Biochemist: The target is a UspA domain protein from Halobacteria: MYDTILIPTDGSKGTERAIANGLDIAQQYDATVHALYVIDTAELLEVGYVGNRSDFEATIEPLEDEAKQAVGDIRERAQQHDVDVITLVREGVPYETIMEYVDESGADLIVMGTHGHRGLPRYLLGSVTERVVRMADVPVLTVRMHDCDSNN

The starting minibinder is: QDQLEFLEELISKKSEEFKEDAERIIKEVEYAIKNNDPKGLKKVYEEFKKMQKKYSFRELIILILYLKVQLQ

Modelled complex:
Amino acid sequence: MYDTILIPTDGSKGTERAIANGLDIAQQYDATVHALYVIDTAELLEVGYVGNRSDFEATIEPLEDEAKQAVGDIRERAQQHDVDVITLVREGVPYETIMEYVDESGADLIVMGTHGHRGLPRYLLGSVTERVVRMADVPVLTVRMHDCDSNN
Amino acid sequence: QDQLEFLEELISKKSEEFKEDAERIIKEVEYAIKNNDPKGLKKVYEEFKKMQKKYSFRELIILILYLKVQLQ
């Protein structure tokens, strides 16, 4: 029995099956989905010189667009299946931000892909997912990406 | 220097509440680092998390970029 399901997403193909499974579970239990996109602050450390409006917009627009698209896709899919959804974008270290939001939202299930943007085939779990599975106090459903999904 | 001046200008154009919160965070970071105070940095991190509930994505990015440049 679940009331609040957290689906962290990075917008990559590695999260697609997790999103599909999370929405299906939410529909079965009449639960609310929280779609969370975390902007990794480590990406901001790699930003170059920002001395004017043009530099700033070139930095921020891609981050905004990717985040909006990722959570917007989940919002649209949830609405098509009559699933209540809350979408949000946060900045920080992905693992820490996910766990902090679990505490804030009262999420009772986390649904994640096994790999994201930097998934490595030799490892069973990506680094973010591994940390969440190890440390979470609520159930974590991990959804593996198949080889045919990677060809999409 | 020019990056900090630009980012300070962006901060100056925001609400008075944001400017006050941003200035506080900036000063607390400076103090904690100058004094090698890890407890002060943890407190700043917790305050930043509260700001995530109050301010927009762009406002938070401006502050993060400011701190990044300041600490370089």

Everything said here about structure and binding comes from computational prediction rather than measurement.

What does F57M do in the binder?

Structural biologist: It is predicted to bind far worse. F57, on helix 4, lies against target I39, I60, L63, E64 and E91, whereas the variant cannot be placed reliably. Flexible methionine may fill this partly hydrophobic site less securely.

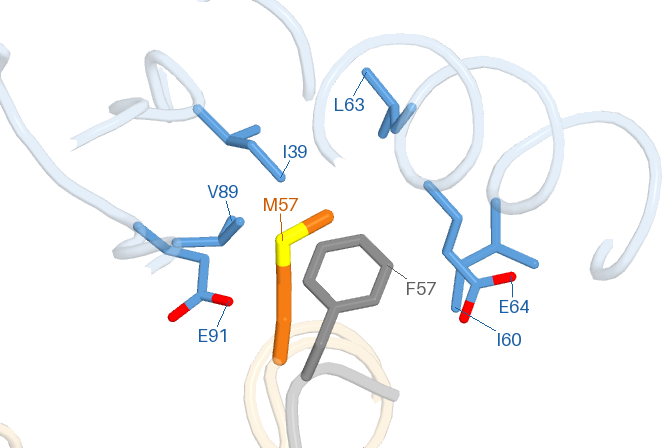
F57M overlaid on the earlier pose near target I39, I60 and E91, with the old side chain gray, the new orange and target residues blue. Throughout, dashed lines are the polar contacts of just the one model drawn; the text follows the consensus of the predictions, so the two can differ.

Biochemist: And Q3L+K53G?

Structural biologist: The pair is strongly deleterious in the prediction, leaving no dependable pose. Binder Q3, on helix 1, rests on target Y49 and V50 and hydrogen-bonds to the V50 backbone, which a leucine side chain cannot do. Binder K53 only grazes target E104, but glycine could destabilize helix 3. Either mutation might be responsible.

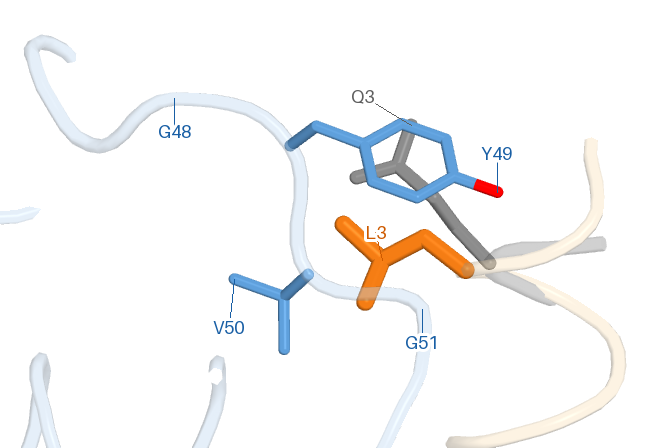
Q3L overlaid on the earlier pose beside target G48, Y49, V50 and G51.

Biochemist: What about F57L?

Structural biologist: It is superior by the score and becomes the working design. Leucine keeps target I39 and E91, trading I60, L63 and E64 for V89, while binder I64 reaches target E91. A compact, branched hydrophobe perhaps sits more easily against these strands.

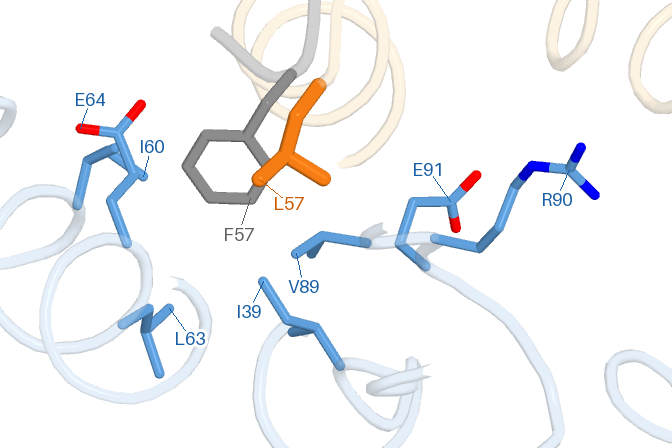
F57L with target I39, V89, E91 and their neighbors.

Biochemist: How does Q3E+N36K fare?

Structural biologist: It is predicted to bind much more weakly, with no convincing placement. Glutamate lacks the amide group that lets binder Q3 donate a hydrogen bond to the target V50 backbone. Binder N36, in a loop, makes no consistent target contact, so I suspect Q3E, although this step doesn't isolate it.

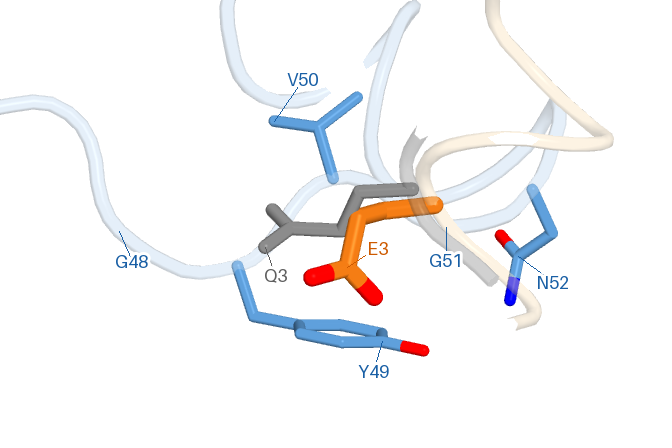
Q3E overlaid on the earlier pose along target G48 through N52.

Biochemist: And L60A+K68T, both on helix 4?

Structural biologist: That is far inferior by the score, and the pose becomes uncertain. Binder K68 leans on target L45 and hydrogen-bonds to the V47 backbone, probably beyond threonine's reach. Binder L60 has no stable target contact at this stage, but might support the fold.

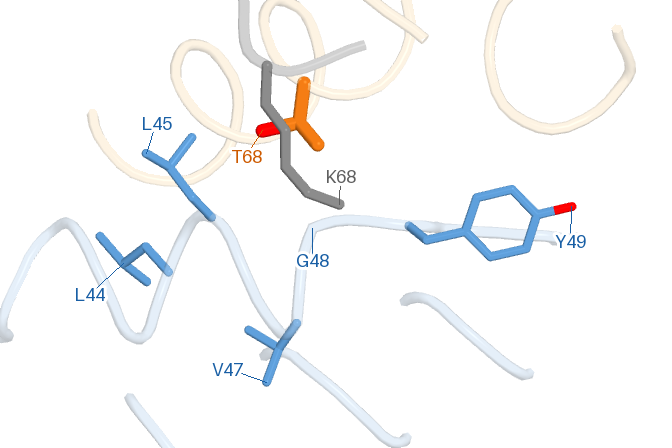
K68T near target L44, L45 and V47.

Biochemist: What happens with I61A?

Structural biologist: Predicted binding is tighter, so it joins L57 in the working design. Alanine retains target L44 and I60 and adds F56. Binder R58 now meets target F56, binder I64 meets target T41, and binder L65 meets target V50. Removing bulk may let helix 4 settle closer.

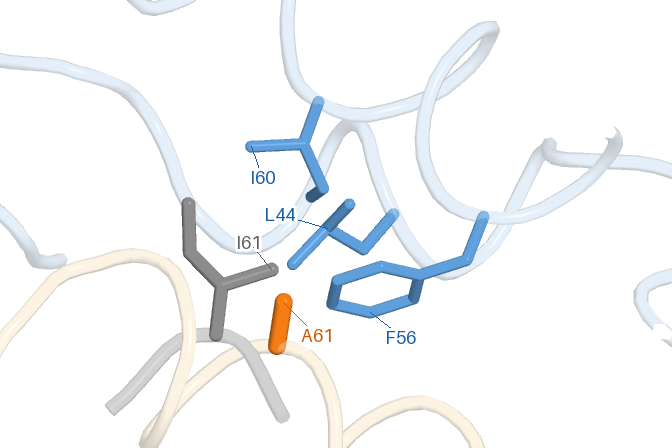
I61A among target L44, F56 and I60.

Biochemist: And A61S+I62G?

Structural biologist: Together they are predicted to be highly deleterious, and no reliable complex emerges. Serine brings a hydroxyl to alanine's hydrophobic site, while glycine removes the side chain with which binder I62 touches target F56 and may loosen the helix. Their effects can't be separated.

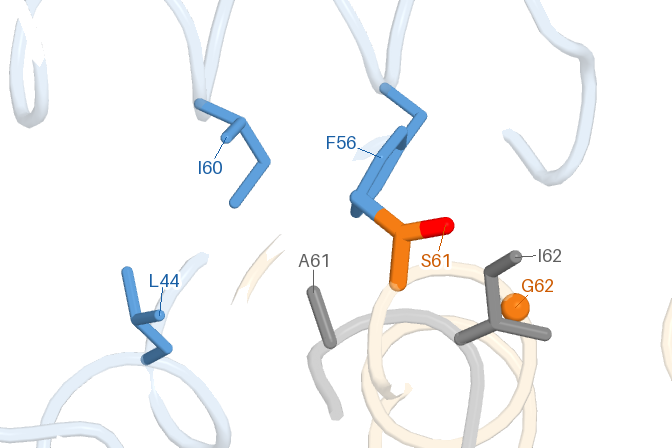
A61S+I62G facing target L44, F56 and I60.

Biochemist: What does L57M give?

Structural biologist: Weaker predicted binding, so leucine stays. Methionine keeps target I39 and exchanges E91 for I60 and E64. Meanwhile, binder A61 loses target F56 and binder L65 loses target V50. Methionine has now trailed both phenylalanine and leucine, suggesting that side-chain shape matters beyond hydrophobicity.

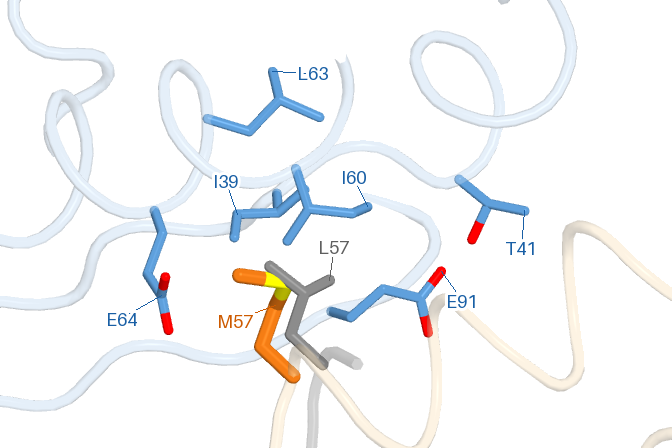
L57M near target I39, I60, E64 and E91.

Biochemist: How about K13E+K53R?

Structural biologist: This pair is predicted to be beneficial, and both enter the working design. On helix 1, binder K13 sat near the likewise positive target R53, and glutamate turns that repulsion into a salt bridge. The binder's own residue 53 goes from brushing target E100 to forming a salt bridge with it, albeit near positive target R90. Binder L60 also gains target E91. Better charge pairing is plausible, but neither mutation can take sole credit.

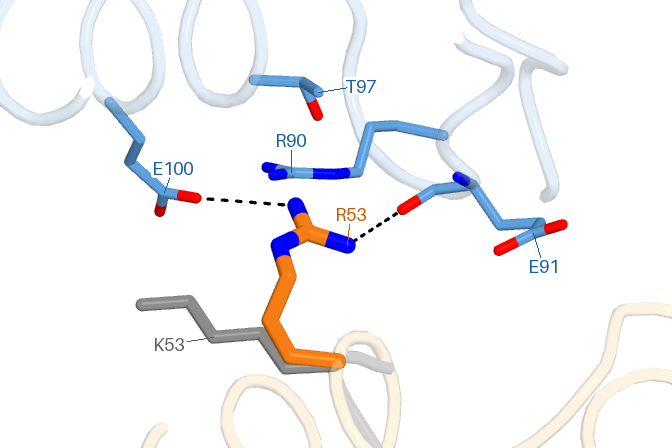
K53R with target R90, E91, T97 and E100.

Biochemist: And F48Y, on helix 3?

Structural biologist: It is predicted to be neutral and isn't kept. Binder F48 has no persistent target contact, whereas tyrosine's hydroxyl hydrogen-bonds to target E91. However, the salt bridge from binder R53 to target E100 disappears, so gains and losses may cancel.

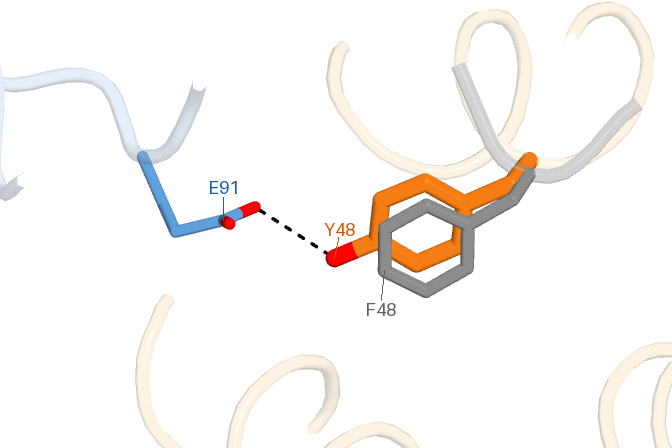
F48Y beside target E91.

Biochemist: What comes of R58S?

Structural biologist: Predicted binding is much worse. Binder R58, on helix 4, lies across target F56, I60 and E64 and forms salt bridges with target E57 and E64. The serine variant has only a backbone hydrogen bond to E64 here. Arginine's length and charge both appear to suit this hydrophobic patch with an acidic rim.

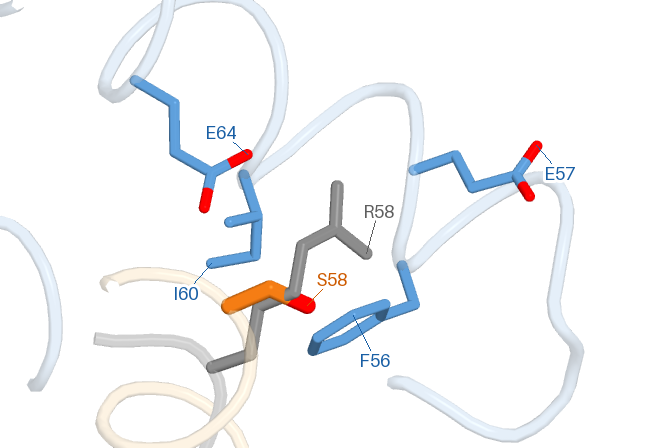
R58S facing target F56, E57, I60 and E64.

Biochemist: And L7F, on helix 1?

Structural biologist: The score is essentially level, so L7 remains. Leucine has no regular target contact, and the larger ring reaches target V50. Binder L65, though, shifts from target V47 and V50 to L44, so the packing seems merely redistributed.

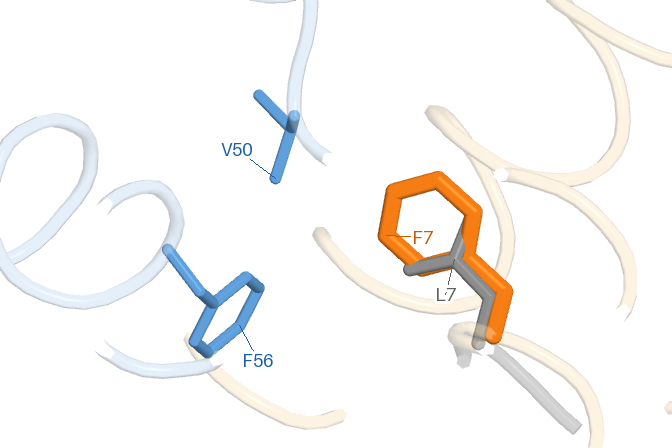
L7F near target V50 and F56.

Biochemist: What about L65V?

Structural biologist: It is markedly inferior by the score. Binder L65 spans target V47, V50 and F56, while valine reaches only V47. Binder Q3 also loses its hydrogen bond to the target V50 backbone. Valine is probably too short to link the target's loop and helix, and it is less favorable in helices.

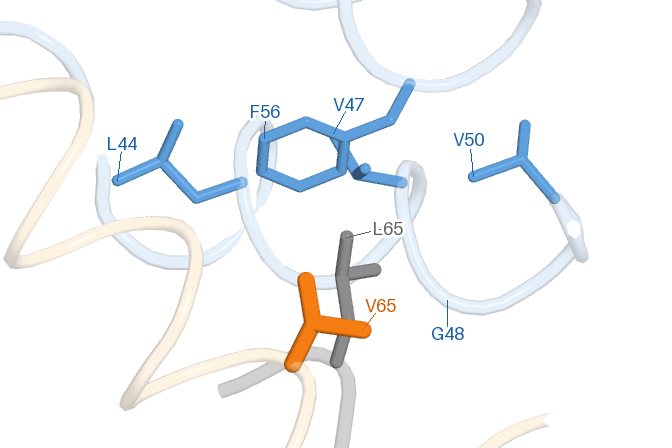
L65V with target V47, V50, F56 and their neighbors.

Biochemist: And I62V?

Structural biologist: It is predicted to bind about equally well, and I62 is retained. Both side chains touch target F56, so isoleucine's extra carbon seems dispensable.

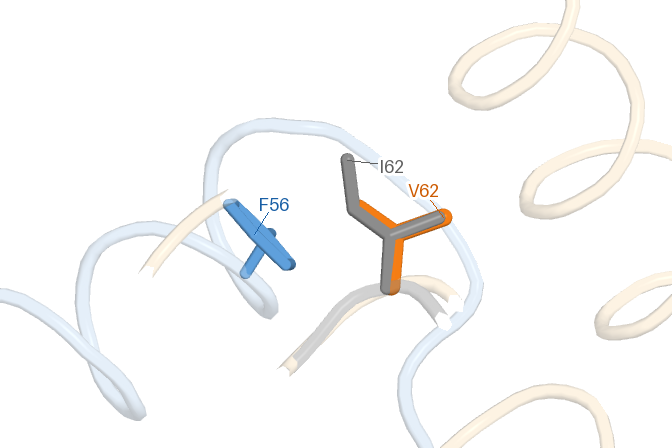
I62V beside target F56.

Biochemist: How does R58I turn out?

Structural biologist: Binding is predicted to be far weaker. Isoleucine keeps target F56 but loses I60 and the salt bridges to E57 and E64, and binder A61 slips off target F56. Taken with R58S, this suggests that neither a small polar nor a purely hydrophobic residue replaces arginine.

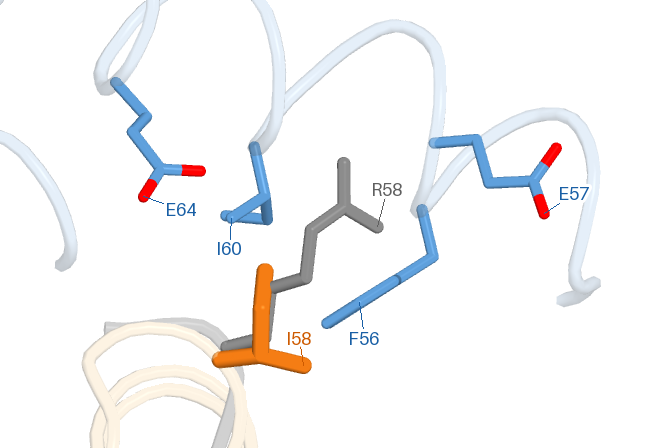
R58I facing target F56, E57, I60 and E64.

Biochemist: And Q52K, on helix 3?

Structural biologist: It is predicted to bind worse. Lysine preserves glutamine's hydrogen bond to the target E91 backbone, so the local contact doesn't explain the decline. Elsewhere, binder R53 loses its salt bridge to target E100 and binder R58 leaves target F56, perhaps reflecting a shifted fit.

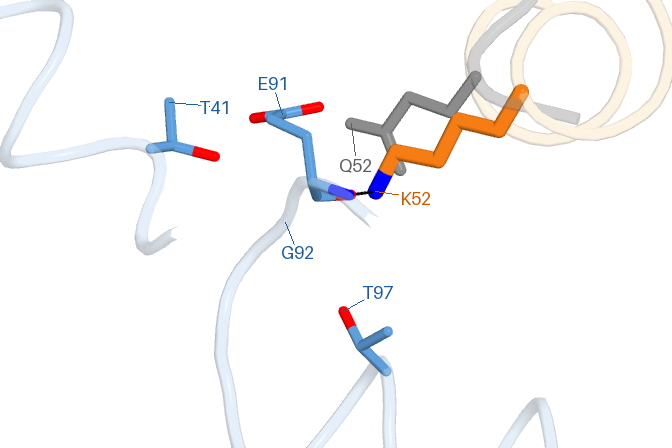
Q52K near target T41, E91, G92 and T97.

Biochemist: Which design is best overall?

Structural biologist: The one carrying K13E+K53R+F57L+I61A, which is far superior to the start by the score and has a confidently predicted interface: QDQLEFLEELISEKSEEFKEDAERIIKEVEYAIKNNDPKGLKKVYEEFKKMQRKYSLRELAILILYLKVQLQ

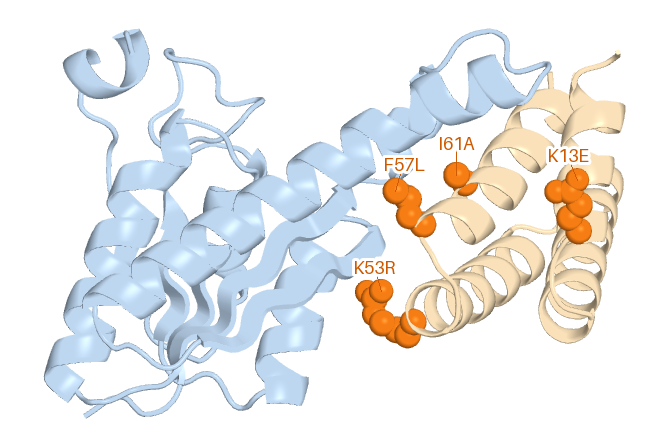
The final complex, with the target pale blue, the binder pale orange and the side chains that differ from the start as orange spheres.

Biochemist: So what does this target want from a binder?

Structural biologist: The predictions favor a closely fitted hydrophobic face around target F56 and I60. On binder helix 4, that means leucine at 57 against target I39, small alanine at 61, isoleucine or valine at 62, and leucine at 65 reaching the target's loop. Binder F6, L10 and I64 extend that face, though they were never varied.

Around it, they favor complementary charges, above all binder R58 against target E57 and E64. Binder E13 and R53, facing target R53 and E100 respectively, are supported as a pair. Binder Q3, Q52 and K68 hydrogen-bond to the target's backbone and seem worth keeping, although Q3 and K68 were changed only alongside other mutations.

The predictions argue against methionine at binder position 57, serine or isoleucine at 58, valine at 65, lysine at 52, and serine at 61 combined with glycine at 62. Extra contacts from binder positions 7 and 48 bring no predicted gain.